Shaping an antibody against a charged helical surface of a DUF3240 protein

This site asks a binder to cover small hydrophobic side chains that lie among acids, bases and amides. Burying the greasy parts is favorable, but each polar group covered along with them loses water and needs something in return. The target is a DUF3240 domain-containing protein from Pseudomonadota, possibly a single domain of it, and the binder is an antibody Fv. All structures and binding effects here are computed, and none is measured.

Target: MADFCLTLICPPTVEEKLLDVLLANAGSEVFTSTPTHSHGSGQQRLSATEQVMGRSRAMQVSVLLTTEELEQLRALLQRDFAGTGVRYWATPLALDGEFA

Starting antibody: VH: DVQLQESGPSLVKPSQTLSLTCSVTGDVDPREMRSWIRKFPGNRLEYMGFVQENGSAFYNPSLKSRISITRDTSKNQYYLDLNSVTTEDTATYYCANSGLDYWGQGTLVTVSA VL: DIVLTQSPATLSVTPGNSVSLSCRASQSVSEFLHWYQQKSHESPRLLIKYADQLQSGIPSRFSGSGSGTDFTLSINSVETEDFGMYFCQQDLKLPLTFGGGTKLEIK

Numbering runs sequentially along each chain. Antibody residues are labelled heavy or light, and unlabelled ones belong to the target. Each variant is made from, and compared with, the best design so far, called the parent.

The site comprises two helical stretches, K17 to N25 and E71 to R79, followed by the loop residues D80 and F81. At the start, heavy CDR-H2 lies along E71, Q72, R74 and A75, while CDR-H3 offers backbone hydrogen bonds to R79. The light chain covers the first stretch and reaches across to Q72, L76, R79 and D80.

The first variant combines heavy G99S with light Y50V, and the modelled interaction gets stronger. Heavy 99, in CDR-H3, loses its backbone hydrogen bond to R79, and the short valine in CDR-L2 gives up the tyrosine's bond and packing with D80. The compensation may lie nearby: light E31 gains a salt bridge to K17, light F32 reaches F81, and light L96 packs against R79. Both replacements are carried forward.

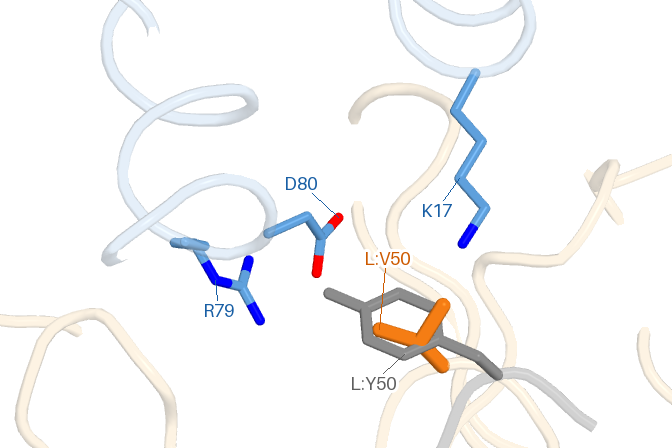
Light Y50V near target K17, R79 and D80, with the old side chain gray, the new one orange and target residues blue. In every panel, a dashed line is a polar contact in that particular model; some don't hold up in repeat predictions, and the text doesn't count them.

With heavy F58M and light E31Y, computed binding goes down sharply. In the parent, the heavy F58 ring rests on Q72 and light E31 pairs with K17. The variant has no reliable pose, so I can only suspect that losing a flat packing surface, a charge pair, or both is responsible.

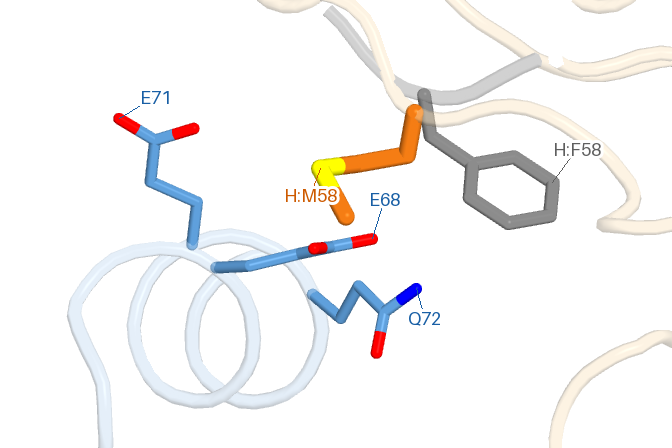
Heavy F58M beside target E68, E71 and Q72.

Heavy M33Y together with light D91S scores above the parent. In CDR-H1, methionine packs on A75 and R79, whereas tyrosine packs on A75 and Q78 and hydrogen-bonds to the A75 backbone. In CDR-L3, aspartate forms a salt bridge with R79 but sits close to the like charge of D80. Serine keeps the R79 packing and hydrogen-bonds to D80, plausibly a good trade. Heavy R31 also gains a backbone bond to Q78. This becomes the parent, with the credit undivided.

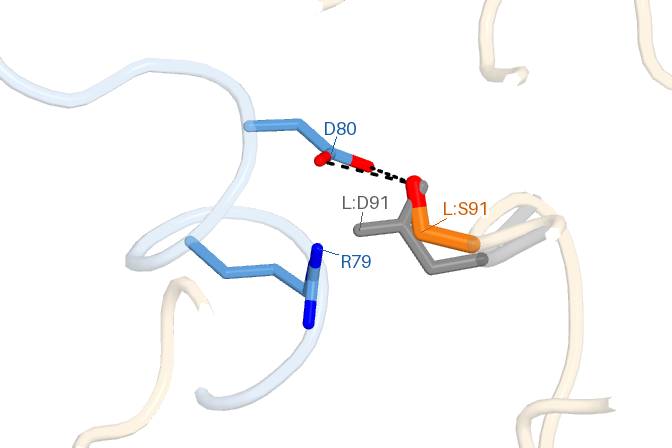
Light D91S with target R79 and D80.

Pairing heavy E32S with light L94Y leaves computed binding essentially level. Heavy 32 only grazes Q78 in either form. Tyrosine at light 94 adds A75 to the leucine's contacts with Q72 and L76, but light K93 loses its packing on A24. These may cancel, and the parent stays.

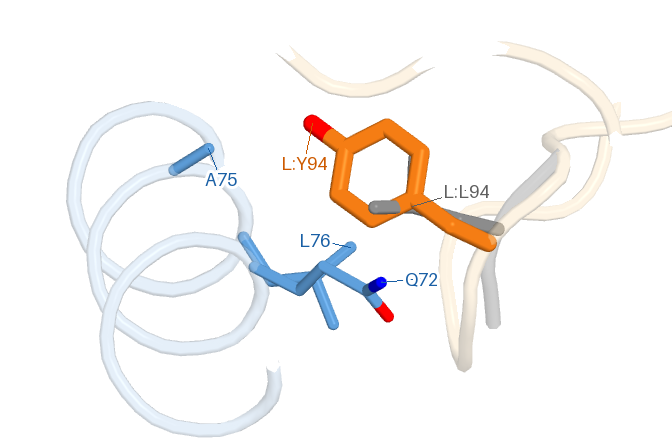
Light L94Y against target Q72, A75 and L76.

Next come heavy S98G and light S30G, and the modelled interaction gets weaker. Heavy 98 loses its backbone bond to R79, and light 30, in CDR-L1, loses both its hydrogen bond and packing with D20. New packing of heavy S99 on R79 apparently does not compensate. Glycine may also loosen these loops.

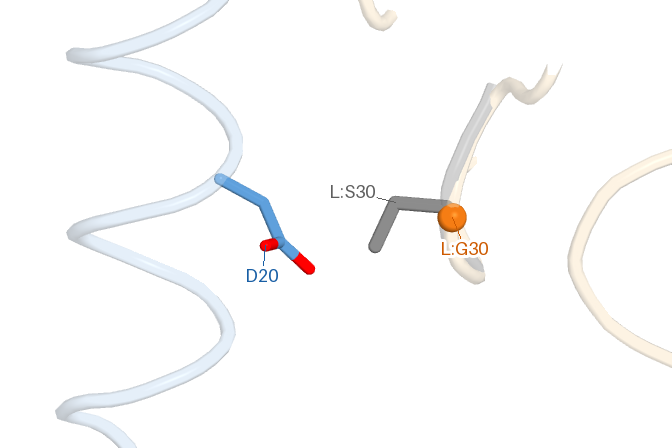
Light S30G next to target D20.

The variant bearing heavy Q52D and light F32W is far inferior by the score. Tryptophan covers the same K17, V21, D80 and F81 as phenylalanine. Aspartate trades the glutamine's bond to the E71 backbone for a salt bridge with R74, and heavy Y33 loses its bond to A75. An extra acid near E71 and heavy E53 could be costly, as could the bulkier ring, but the contacts hardly explain so large a drop.

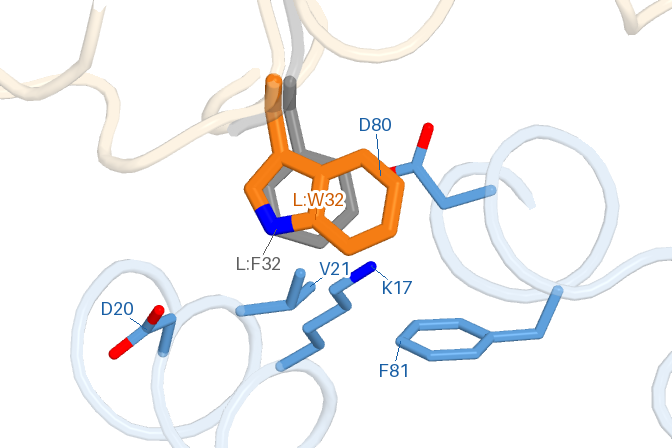
Light F32W among target K17, D20, V21, D80 and F81.

Computed binding goes down with heavy Y33I and light L94F. Isoleucine still packs on A75 and Q78 but has no hydroxyl for the A75 backbone. Phenylalanine at light 94 behaves much as tyrosine does, adding A75 while light K93 leaves A24. That resemblance makes the missing hydrogen bond a reasonable suspect, though it is not isolated.

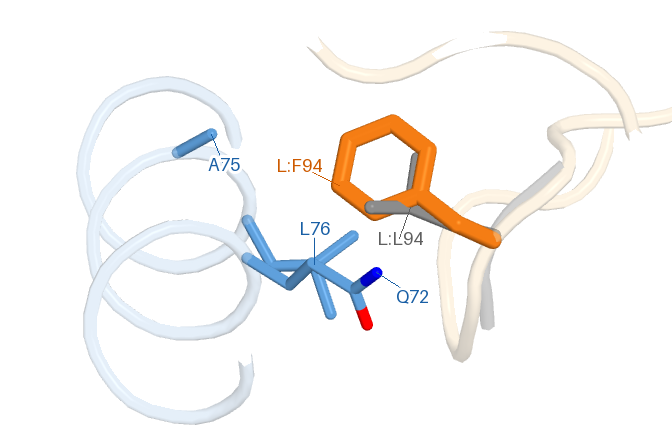
Light L94F with target Q72, A75 and L76.

Heavy S98K plus light S91R scores far below the parent. Both serines sit against R79, and light S91 also bonds to D80. No trustworthy pose emerges, but two long cations beside an arginine would be expected to crowd and repel it.

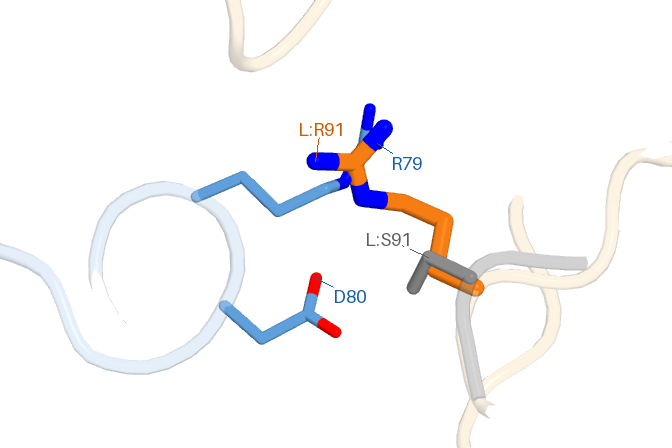
Light S91R near target R79 and D80, with the variant laid onto the parent's pose.

Light S91D with light L94F is inferior by the score. The aspartate recovers its salt bridge to R79, but exchanges a hydrogen bond with D80 for a like-charge approach. Phenylalanine now packs only on Q72, leaving L76, and the contacts of heavy R31 with Q78 and light K93 with A24 disappear. Either replacement could account for the loss.

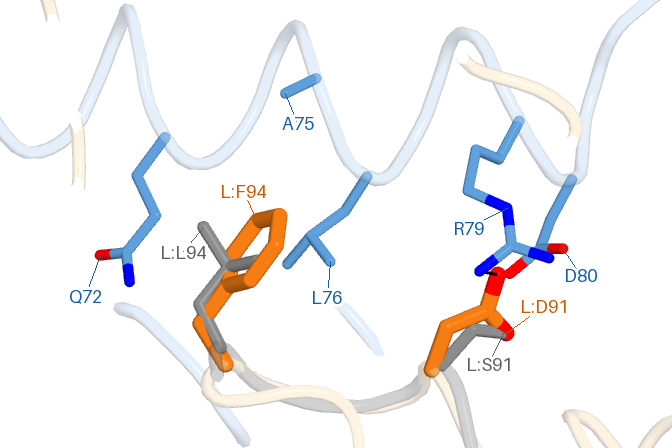
Light S91D and light L94F with target Q72, A75, L76, R79 and D80.

Heavy S99G and light V50Y restore the starting residues, and computed binding goes up. Tyrosine hydrogen-bonds to D80, where valine merely brushes K17, while heavy 99 loses its backbone bond to R79. Light S91 switches its bonding from D80 to R79, heavy Q52 gains packing on A75, and light L92 on D20. The heavy Y33 bond to A75 and light F32 contact with F81 are lost. Since the opposite exchange is favorable earlier, the preference seems to depend on the intervening heavy Y33 and light S91. Both reversions are kept.

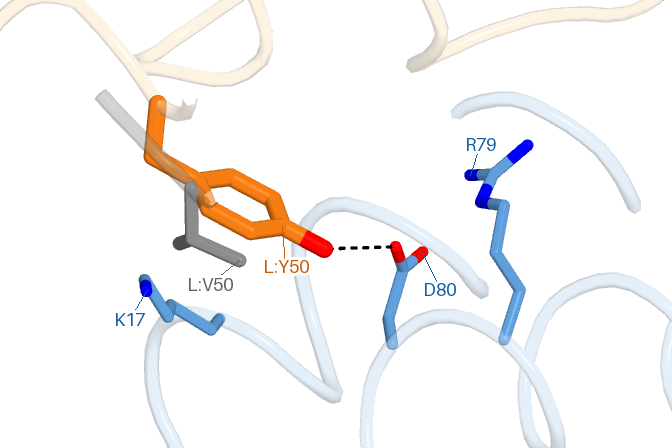
Light V50Y beside target K17, R79 and D80.

With heavy Q52N and light S91D, the modelled interaction gets much weaker. The shorter amide bonds to the E71 side chain but loses the E71 backbone and the A75 packing. Aspartate again pairs with R79 while approaching D80. Extra contacts from heavy S98 to R79 and light Y50 to D80 do not rescue it. Both shortenings of heavy Q52 accompany large losses, suggesting that its reach matters.

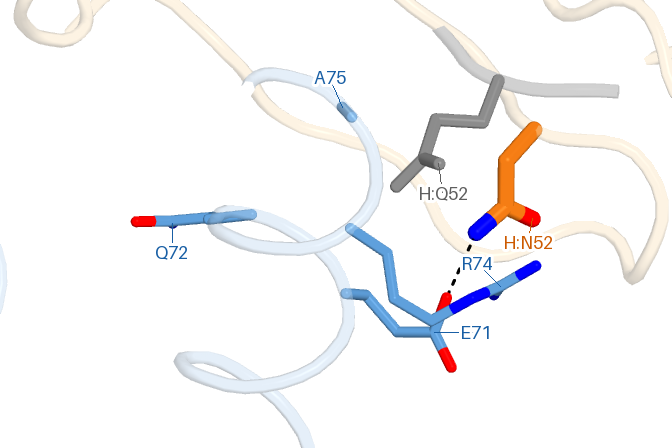
Heavy Q52N with target E71, Q72, R74 and A75.

Combining heavy E53Y and light L94W sends computed binding steeply down. In the parent, heavy E53 forms a salt bridge with R74, and light L94 packs on Q72 and L76 while its backbone bonds to N25. The variant cannot be placed with confidence; the missing charge and the large indole are both plausible causes.

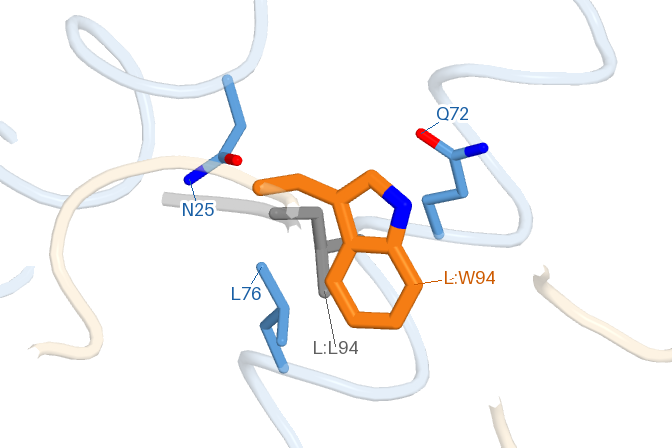
Light L94W near target N25, Q72 and L76, with the variant laid onto the parent's pose.

Light Y50F with light L92I is superior by the score. Phenylalanine gives up the hydrogen bond to D80 and packs on K17 and D80. Isoleucine keeps V21, A24 and the backbone bond to N25, but no longer presses on D20. Heavy Y33 regains its A75 bond and Q78 packing, and the backbone bond to R79 passes from light S91 to heavy S98. The whole interface may be seated better, and both replacements are carried forward.

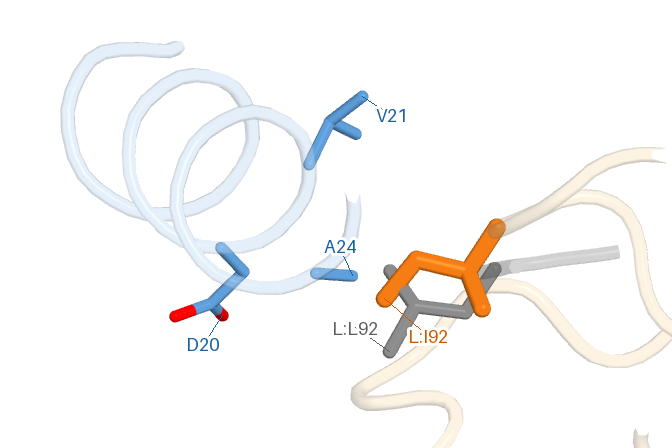
Light L92I against target D20, V21 and A24.

Heavy F58R and heavy S98D together score below the parent. Arginine trades ring packing on Q72 for a salt bridge to E71, while heavy N54 and heavy S56 lose their E71 contacts. Aspartate keeps the backbone bond to R79 and adds a hydrogen bond to Q78. The new polar contacts probably do not repay what they displace and the water they shed.

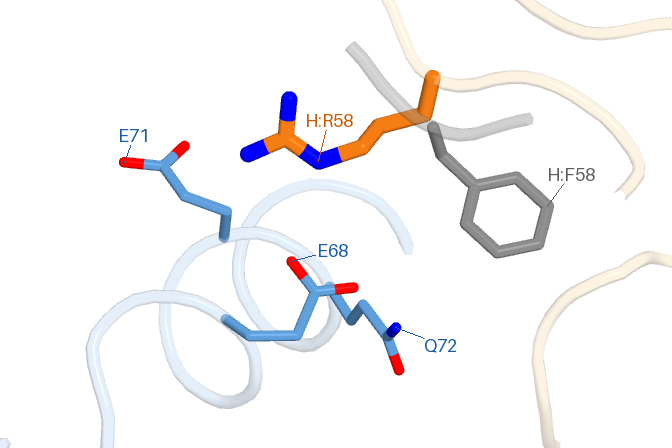
Heavy F58R beside target E68, E71 and Q72.

For light I92V with light L94R, the modelled interaction is far weaker. The parent's residues cover V21 and A24, and Q72 and L76, respectively. Without a dependable pose, I can only infer that trimming one hydrophobic side chain and charging the other spoils this patch.

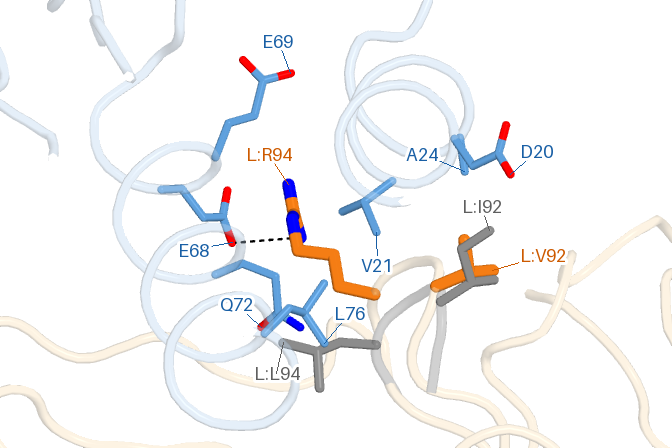
Light I92V and light L94R with target D20, V21, A24, E68, E69, Q72 and L76.

The best design overall is therefore the one carrying heavy M33Y and light Y50F, D91S and L92I. It scores far above the start, and its predicted interface is confident.

Final antibody: VH: DVQLQESGPSLVKPSQTLSLTCSVTGDVDPREYRSWIRKFPGNRLEYMGFVQENGSAFYNPSLKSRISITRDTSKNQYYLDLNSVTTEDTATYYCANSGLDYWGQGTLVTVSA VL: DIVLTQSPATLSVTPGNSVSLSCRASQSVSEFLHWYQQKSHESPRLLIKFADQLQSGIPSRFSGSGSGTDFTLSINSVETEDFGMYFCQQSIKLPLTFGGGTKLEIK

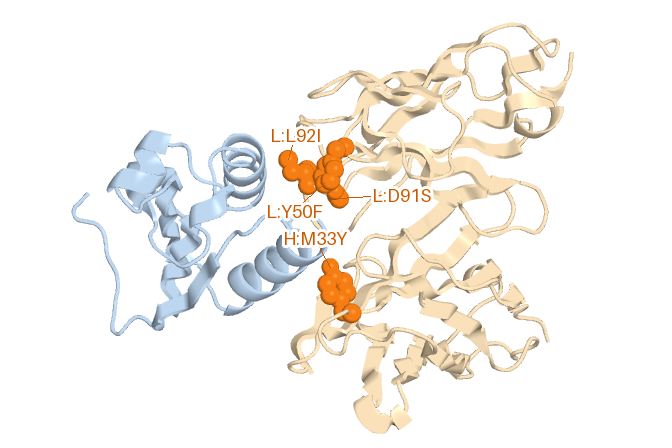
The final complex, with the target pale blue, the antibody pale orange and side chains that differ from the start as orange spheres.

Because replacements come in pairs, what this target wants remains partly inference. The predictions favor small neutral residues around R79 and D80: serine at light 91, which can bond to both, and serine at heavy 98, whose backbone meets R79. Along that helix they favor tyrosine at heavy 33 for A75 and Q78, glutamine at heavy 52 for E71, glutamate at heavy 53 for R74, and phenylalanine at heavy 58 for Q72. On the light chain, they favor serine at 30 for D20, glutamate at 31 near K17, phenylalanines at 32 and 50 over K17 and D80, isoleucine at 92 on V21 and A24, and leucine at 94 on L76. They disfavor variants with charge at light 91 or heavy 98, tryptophan at light 32 or 94, or arginine in place of hydrophobic packing. Above all, they caution against counting a salt bridge as a gain before checking the neighboring charges and the contacts it displaces.